# Side-chain edits in a minibinder against a bacterial acetyltransferase

Target acetyltransferase: MYLFSHRFCACGNNVIFHPFDLFSYSTISINDDVYIGPGAKFSASESSITIGNKVMFGPNVTIMGGDHNISVVGCYMYDVKEKLPENDLPIVIEDDVWVGCNVVILKGVTIGRGAVVAAGSVVIKSVEPYSIVGGVPAKKISQRFTDAEIIEHEKILGIN

Starting 77-residue minibinder: DDYTEEDLERVAKAFFDNFVNQLEYYIEQGDYGMVAMVAEEYLERIKRSELSEEIIERGLDELLERLEAFLEERAAQ

Here is the predicted structure of the unmutated complex.
Amino acid sequence: MYLFSHRFCACGNNVIFHPFDLFSYSTISINDDVYIGPGAKFSASESSITIGNKVMFGPNVTIMGGDHNISVVGCYMYDVKEKLPENDLPIVIEDDVWVGCNVVILKGVTIGRGAVVAAGSVVIKSVEPYSIVGGVPAKKISQRFTDAEIIEHEKILGIN
Amino acid sequence: DDYTEEDLERVAKAFFDNFVNQLEYYIEQGDYGMVAMVAEEYLERIKRSELSEEIIERGLDELLERLEAFLEERAAQ
Repeated sequence: MYLFSHRFCACGNNVIFHPFDLFSYSTISINDDVYIGPGAKFSASESSITIGNKVMFGPNVTIMGGDHNISVVGCYMYDVKEKLPENDLPIVIEDDVWVGCNVVILKGVTIGRGAVVAAGSVVIKSVEPYSIVGGVPAKKISQRFTDAEIIEHEKILGIN
Repeated sequence: DDYTEEDLERVAKAFFDNFVNQLEYYIEQGDYGMVAMVAEEYLERIKRSELSEEIIERGLDELLERLEAFLEERAAQ
């Protein structure tokens, strides 16, 4: 068990992370068999981050579950304290996801099970299961498996 | 996927915030080799991005202002 793992909202078994990286611990739930590379910044102070099983993050990944209200005419953004409901939305990283180094993931994004996010990408839209996405902004590049292979993969693993 | 102008602004803000955060981190560590490598990597990503020249210029201007303030604070200590 790693130093500071009890600070997370939930933390499963075999979770590797760097305790002095930036985590909003109380809003982050992590399942089993997760690797988080060094230089992580996972911040969701007014929302949540949920990480599934068997997830890998490369170095220097940023996850931000919040945004600022930019919609108030006549106020500087610094002076706007009111948040809209959509300013803080949960982030979900499903099972079997690989997030490359230097990726940024923004509020309300779900990274679907089995997806791959290419290094250096900025993700502001949810990623379909088994997709490979990349770029600034991130877009679908390809799919890990054919549709038939996805069915077989999930059948073998017992995923309904 | 079609991104709106608002989407691209959000992408740019996230990108440039991450860029300057990485520069500040390595400056704090005194690792100026890494500072140079981070700058080269992020500038290359800018060239390959789908961001407009106007968005890029604003992002770089804001990054430079933040970096100058950061360096001034360090020099005052």

The site combined a hydrophobic patch (target Val104, Leu106, Val122, Ile124, Val136 and Pro137), neighbouring lysines (Lys107, Lys125 and Lys139) and a polar region (Asn60, Thr62 and Asn102). The binder's N-terminal loop and first helix lay across the patch, while its second helix and the following loop met target Gly120, Val136 and Lys139.

All structures were predicted, and every binding outcome was computed from them rather than measured. Each design was compared with the baseline, the best design up to that point.

## The N-terminus and the helices

In design 1, the predicted effect of Asp1→Tyr on binding was detrimental. Binder Asp1 had only grazed target Lys125 and Lys139, and the variant could not be placed reliably. Losing a negative charge near these lysines may have mattered, and the edit was dropped.

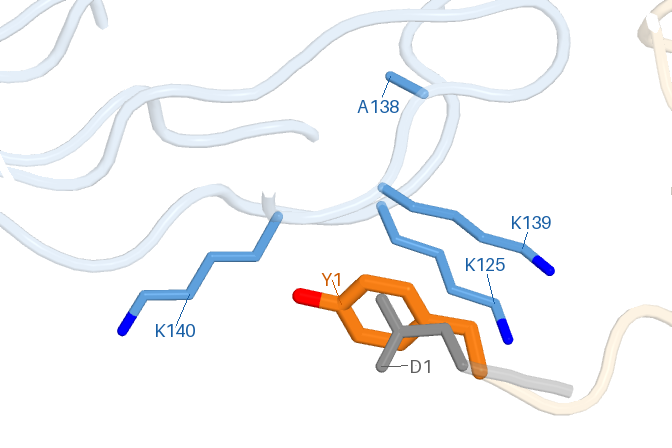
Binder Asp1→Tyr near target Lys125 and Lys139, with the old side chain gray, the new one orange and target residues blue. Throughout, dashed lines are the polar contacts of just the one model drawn; a bond that most other predictions lack is treated as absent in the text.

Design 2, Asp1→Met + Gln22→Ile, was predicted to be a weaker binder than the baseline. Binder Gln22, on the first helix, had lightly touched target Asn60 and Asn102. The variant's pose was uncertain. The charge at position 1 was again lost, but the two effects could not be separated, and neither edit was kept.

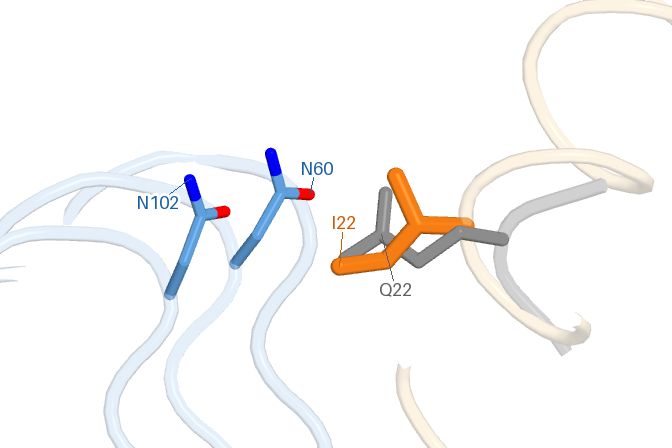
Binder Gln22→Ile beside target Asn60 and Asn102.

With Arg45→Leu in place, design 3 was predicted to bind more strongly than the baseline. Both side chains rested on target Gly120 from the second helix. Glycine leaves its backbone exposed, and leucine may have covered it without the cost of partly burying a charge. This design became the baseline.

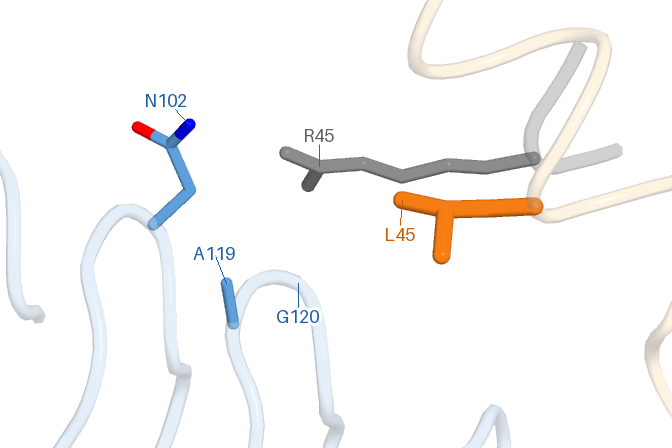
Binder Arg45→Leu near target Asn102, Ala119 and Gly120.

## The hydrophobic patch and outlying positions

In design 4, Tyr3→Asp + Leu51→Ile made for a far worse predicted binder. Binder Tyr3 had lain against target Ile124, Lys125, Pro137 and Lys139 and hydrogen-bonded to the Ala138 backbone. Binder Leu51, in the loop after the second helix, had contacted target Val136. No dependable pose emerged. Loss of the aromatic ring was a plausible cause, although neither edit was tested alone, and both were discarded.

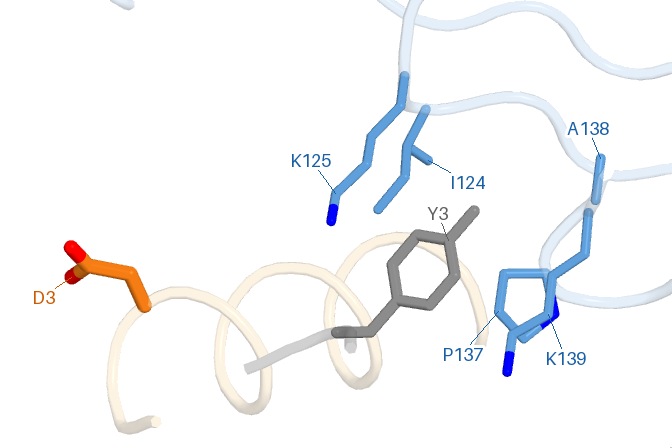
Binder Tyr3→Asp, laid onto the earlier pose, among target Ile124, Lys125, Pro137, Ala138 and Lys139.

For design 5, Arg10→Trp, the computed verdict was much worse binding. In the baseline, binder Arg10 on the first helix only brushed target Leu106, Lys107 and Ile124, although it had formed a salt bridge with target Asp67 in the starting design. The variant lacked a reliable pose and was dropped. Such light contacts did not explain so large a loss, but the rigid indole may have fitted poorly.

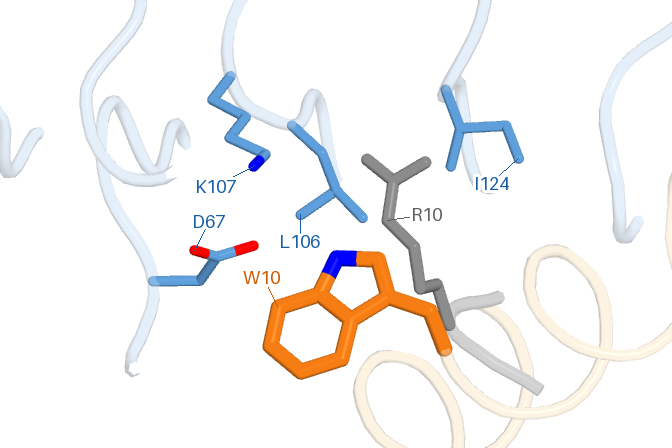
Binder Arg10→Trp near target Asp67, Leu106, Lys107 and Ile124.

In design 6, the predicted effect of Met37→Glu was neutral. Neither side chain at this second-helix position made a consistent target contact, which probably explained why the charge was tolerated. The baseline kept Met37.

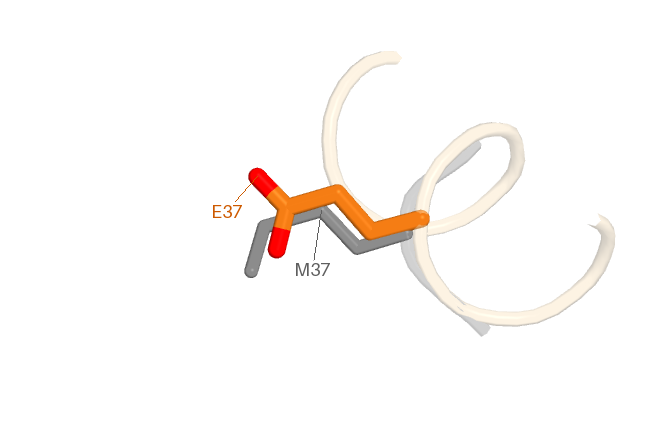
Binder Met37→Glu, with no target residue close enough to draw.

Design 7, Asp7→Met + Ala14→Val, was modelled as a far weaker binder than the baseline. On the first helix, binder Asp7 had rested against target Ile124, and binder Ala14 against target Leu106. The variant's placement was uncertain, and it was set aside. Branched valine may have crowded a close contact or weakened the helix, but the loss of Asp7 could equally have been responsible.

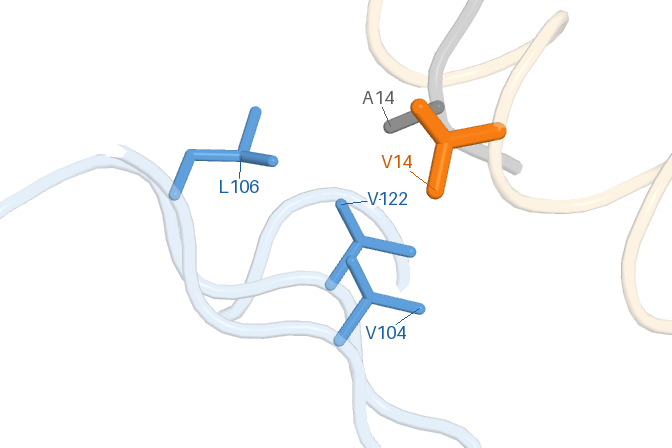
Binder Ala14→Val near target Val104, Leu106 and Val122.

With Glu65→Arg in place, design 8 was expected to bind about as well as the baseline. This third-helix position had no persistent target contact with either charge, and the edit was not retained.

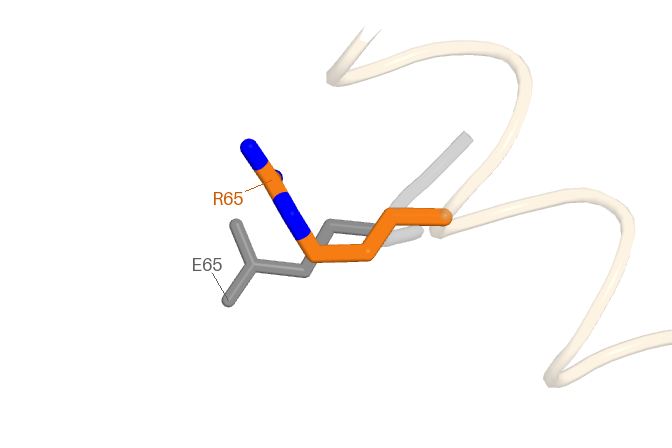
Binder Glu65→Arg, with no target residue within drawing distance.

## Around target Ile124, Pro137 and Lys139

In design 9, Glu50→Trp left predicted binding essentially unchanged. Binder Glu50, in the loop after the second helix, had made a backbone-to-backbone hydrogen bond with target Val136, and had lain against target Lys139 in a salt bridge. Tryptophan kept the backbone bond and contacted target Pro137 and Lys139, while binder Gln22 gained contact with target Asn60. The added packing may have offset the lost salt bridge. The baseline kept Glu50.

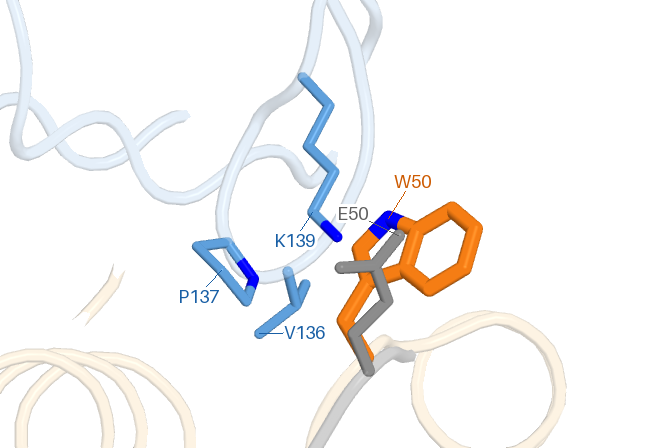
Binder Glu50→Trp beside target Val136, Pro137 and Lys139.

For design 10, Asp1→Glu, computed binding held steady. In the baseline, binder Asp1 made a backbone hydrogen bond to target Lys139, whereas Glu1 only skimmed target Lys125 and Lys139. Together with designs 1 and 2, this suggested that negative charge mattered more than that bond. Asp1 was retained.

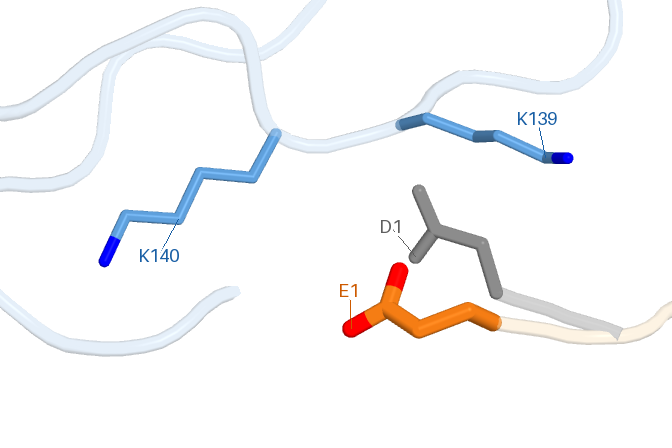
Binder Asp1→Glu near target Lys139 and Lys140.

In design 11, the predicted effect of Glu50→Ile was strongly detrimental. The variant had no trustworthy pose and was dropped. Loss of the salt bridge to target Lys139 seemed an insufficient reason, since tryptophan had been tolerated. Isoleucine branches close to the backbone and may have disfavored the loop shape needed for hydrogen bonding to target Val136.

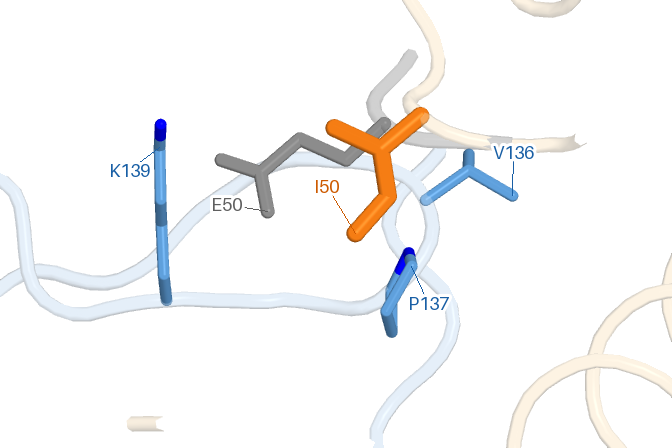
Binder Glu50→Ile beside target Val136, Pro137 and Lys139.

Design 12, Asp7→Tyr, was predicted to be a much weaker binder than the baseline. Binder Asp7 had sat against target Ile124, and the variant could not be positioned with confidence. As with methionine in design 7, a larger, uncharged residue had replaced it, so either size or charge may have mattered. The edit was discarded.

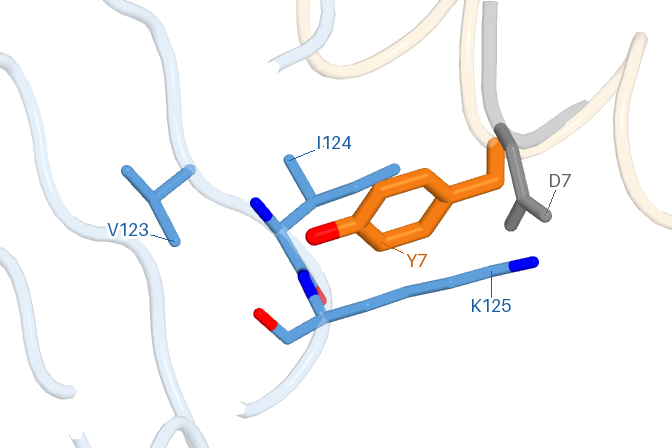
Binder Asp7→Tyr, laid onto the earlier pose, near target Val123, Ile124 and Lys125.

In design 13, Leu8→Asp + Leu45→Glu made for a far worse modelled binder. Binder Leu8, on the first helix, had covered target Pro137, and binder Leu45 had covered target Gly120. No reliable pose was found. Both edits put carboxylates at uncharged contacts, where shedding water was probably costly, but their shares were unresolved. Both leucines stayed.

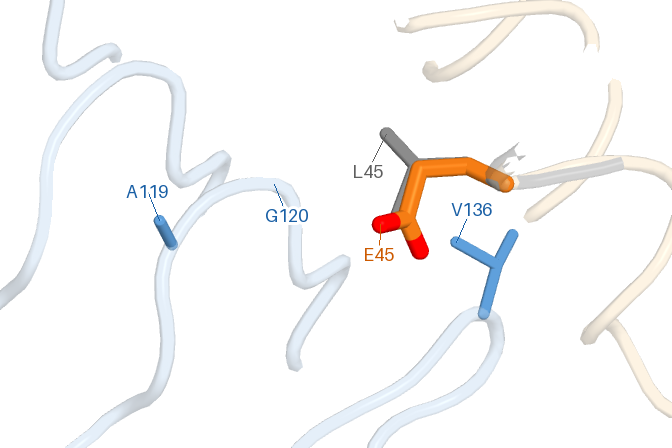
Binder Leu45→Glu, laid onto the earlier pose, near target Ala119, Gly120 and Val136.

## The polar region and the adjoining patch

For design 14, Gln22→Val, the computed verdict was improved binding. Valine exchanged a hydrogen bond to target Asn102 for packing against target Asn60. Elsewhere, binder Asn18 gained a hydrogen bond to the target Asn102 backbone, binder Tyr26 gained one to target Asn60, and binder Tyr42 met target Asn102. The shorter side chain may have let these neighbours settle closer. The similar isoleucine in design 2 had been confounded by Asp1→Met. Design 14 became the baseline.

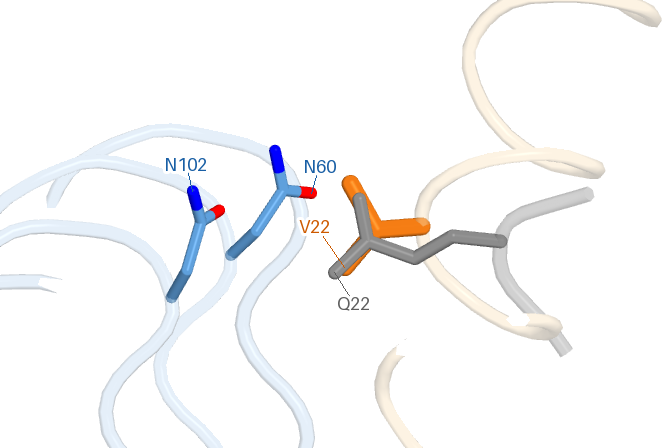
Binder Gln22→Val beside target Asn60 and Asn102.

In design 15, the predicted effect of Asn18→Gln + Glu41→Gln was strongly favorable. Binder Asn18, on the first helix, had hydrogen-bonded to target Thr62 and the Asn102 backbone while touching Val104. Gln18, longer by a methylene, kept these contacts, added a bond to the target Asn60 backbone and packed against Asn102. On the second helix, binder Glu41 had grazed target Asn102, whereas Gln41 made no consistent contact. The contacts pointed toward Gln18, but neither edit was isolated. Both entered the baseline.

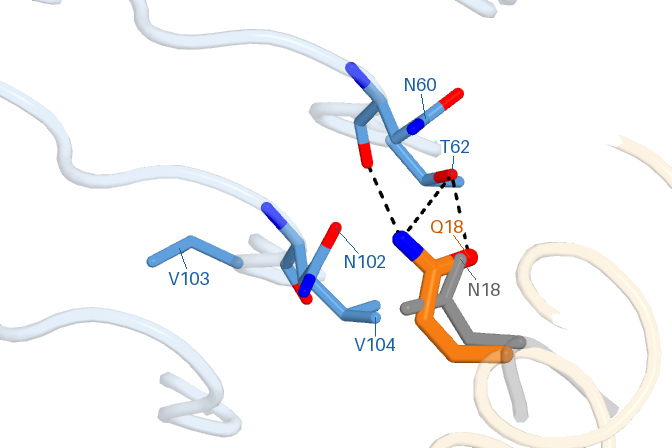
Binder Asn18→Gln among target Asn60, Thr62, Asn102 and Val104.

Design 16, Val11→Ile + Leu45→Glu, was predicted to be a far weaker binder than the baseline. Binder Val11, on the first helix, had nestled among target Val122, Ile124, Val136 and Pro137, while binder Leu45 had contacted target Gly120 and Val136. The variant's pose was uncertain. Isoleucine may have overfilled the space, but Leu45→Glu, shared with design 13, could also have caused the loss. Neither was kept.

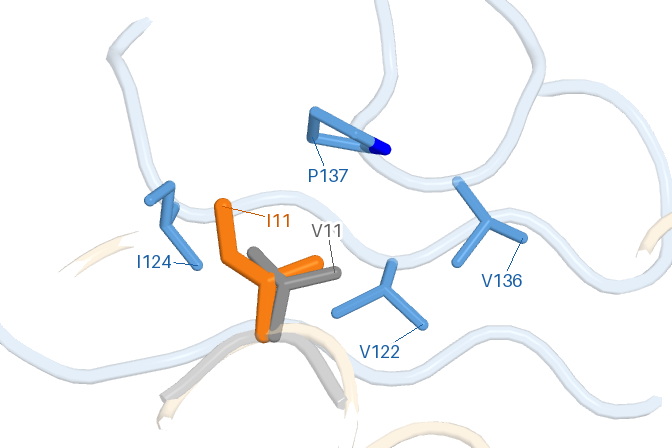
Binder Val11→Ile, laid onto the earlier pose, among target Val122, Ile124, Val136 and Pro137.

## The whole interface

Design 15 was the best overall, carrying Asn18→Gln + Gln22→Val + Glu41→Gln + Arg45→Leu. It was predicted to bind far better than the starting design, with a confidently modelled interface.

Final sequence: DDYTEEDLERVAKAFFDQFVNVLEYYIEQGDYGMVAMVAEQYLELIKRSELSEEIIERGLDELLERLEAFLEERAAQ

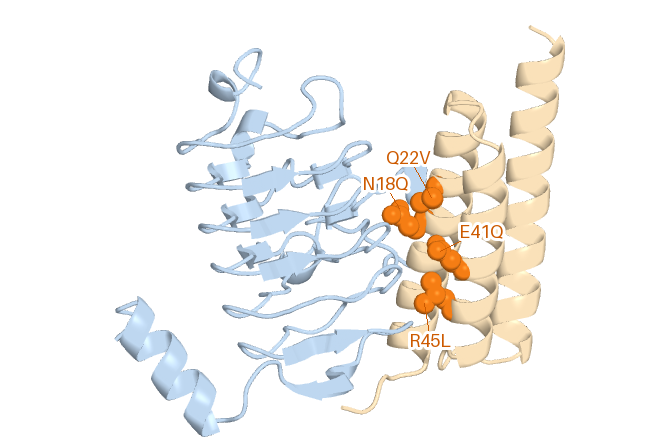
The final complex, with the target pale blue, the binder pale orange and side chains that differ from the start as orange spheres.

The predictions favored a binder that covered the hydrophobic patch with aromatic Tyr3 and Phe15 and aliphatic Leu8, Val11, Ala14 and Leu51, although this evidence came from contacts and paired edits. Over target Gly120, leucine was preferred to arginine at binder position 45. At target Asn60, Thr62 and Asn102, the favored arrangement combined a compact binder Val22, hydrogen bonds from Gln18 and Tyr26, and packing from Tyr25 and Tyr42.

The predictions also favored an acidic residue at binder position 1, retention of Asp7 and Arg10, and a residue at position 50 that preserved the backbone bond to target Val136, as glutamate and tryptophan did. They argued against bulky aromatics at binder positions 7 and 10, isoleucine at 50 and, less certainly, acidic residues at 3, 8 and 45. The edits at 37 and 65, away from the interface, offered no predicted gain.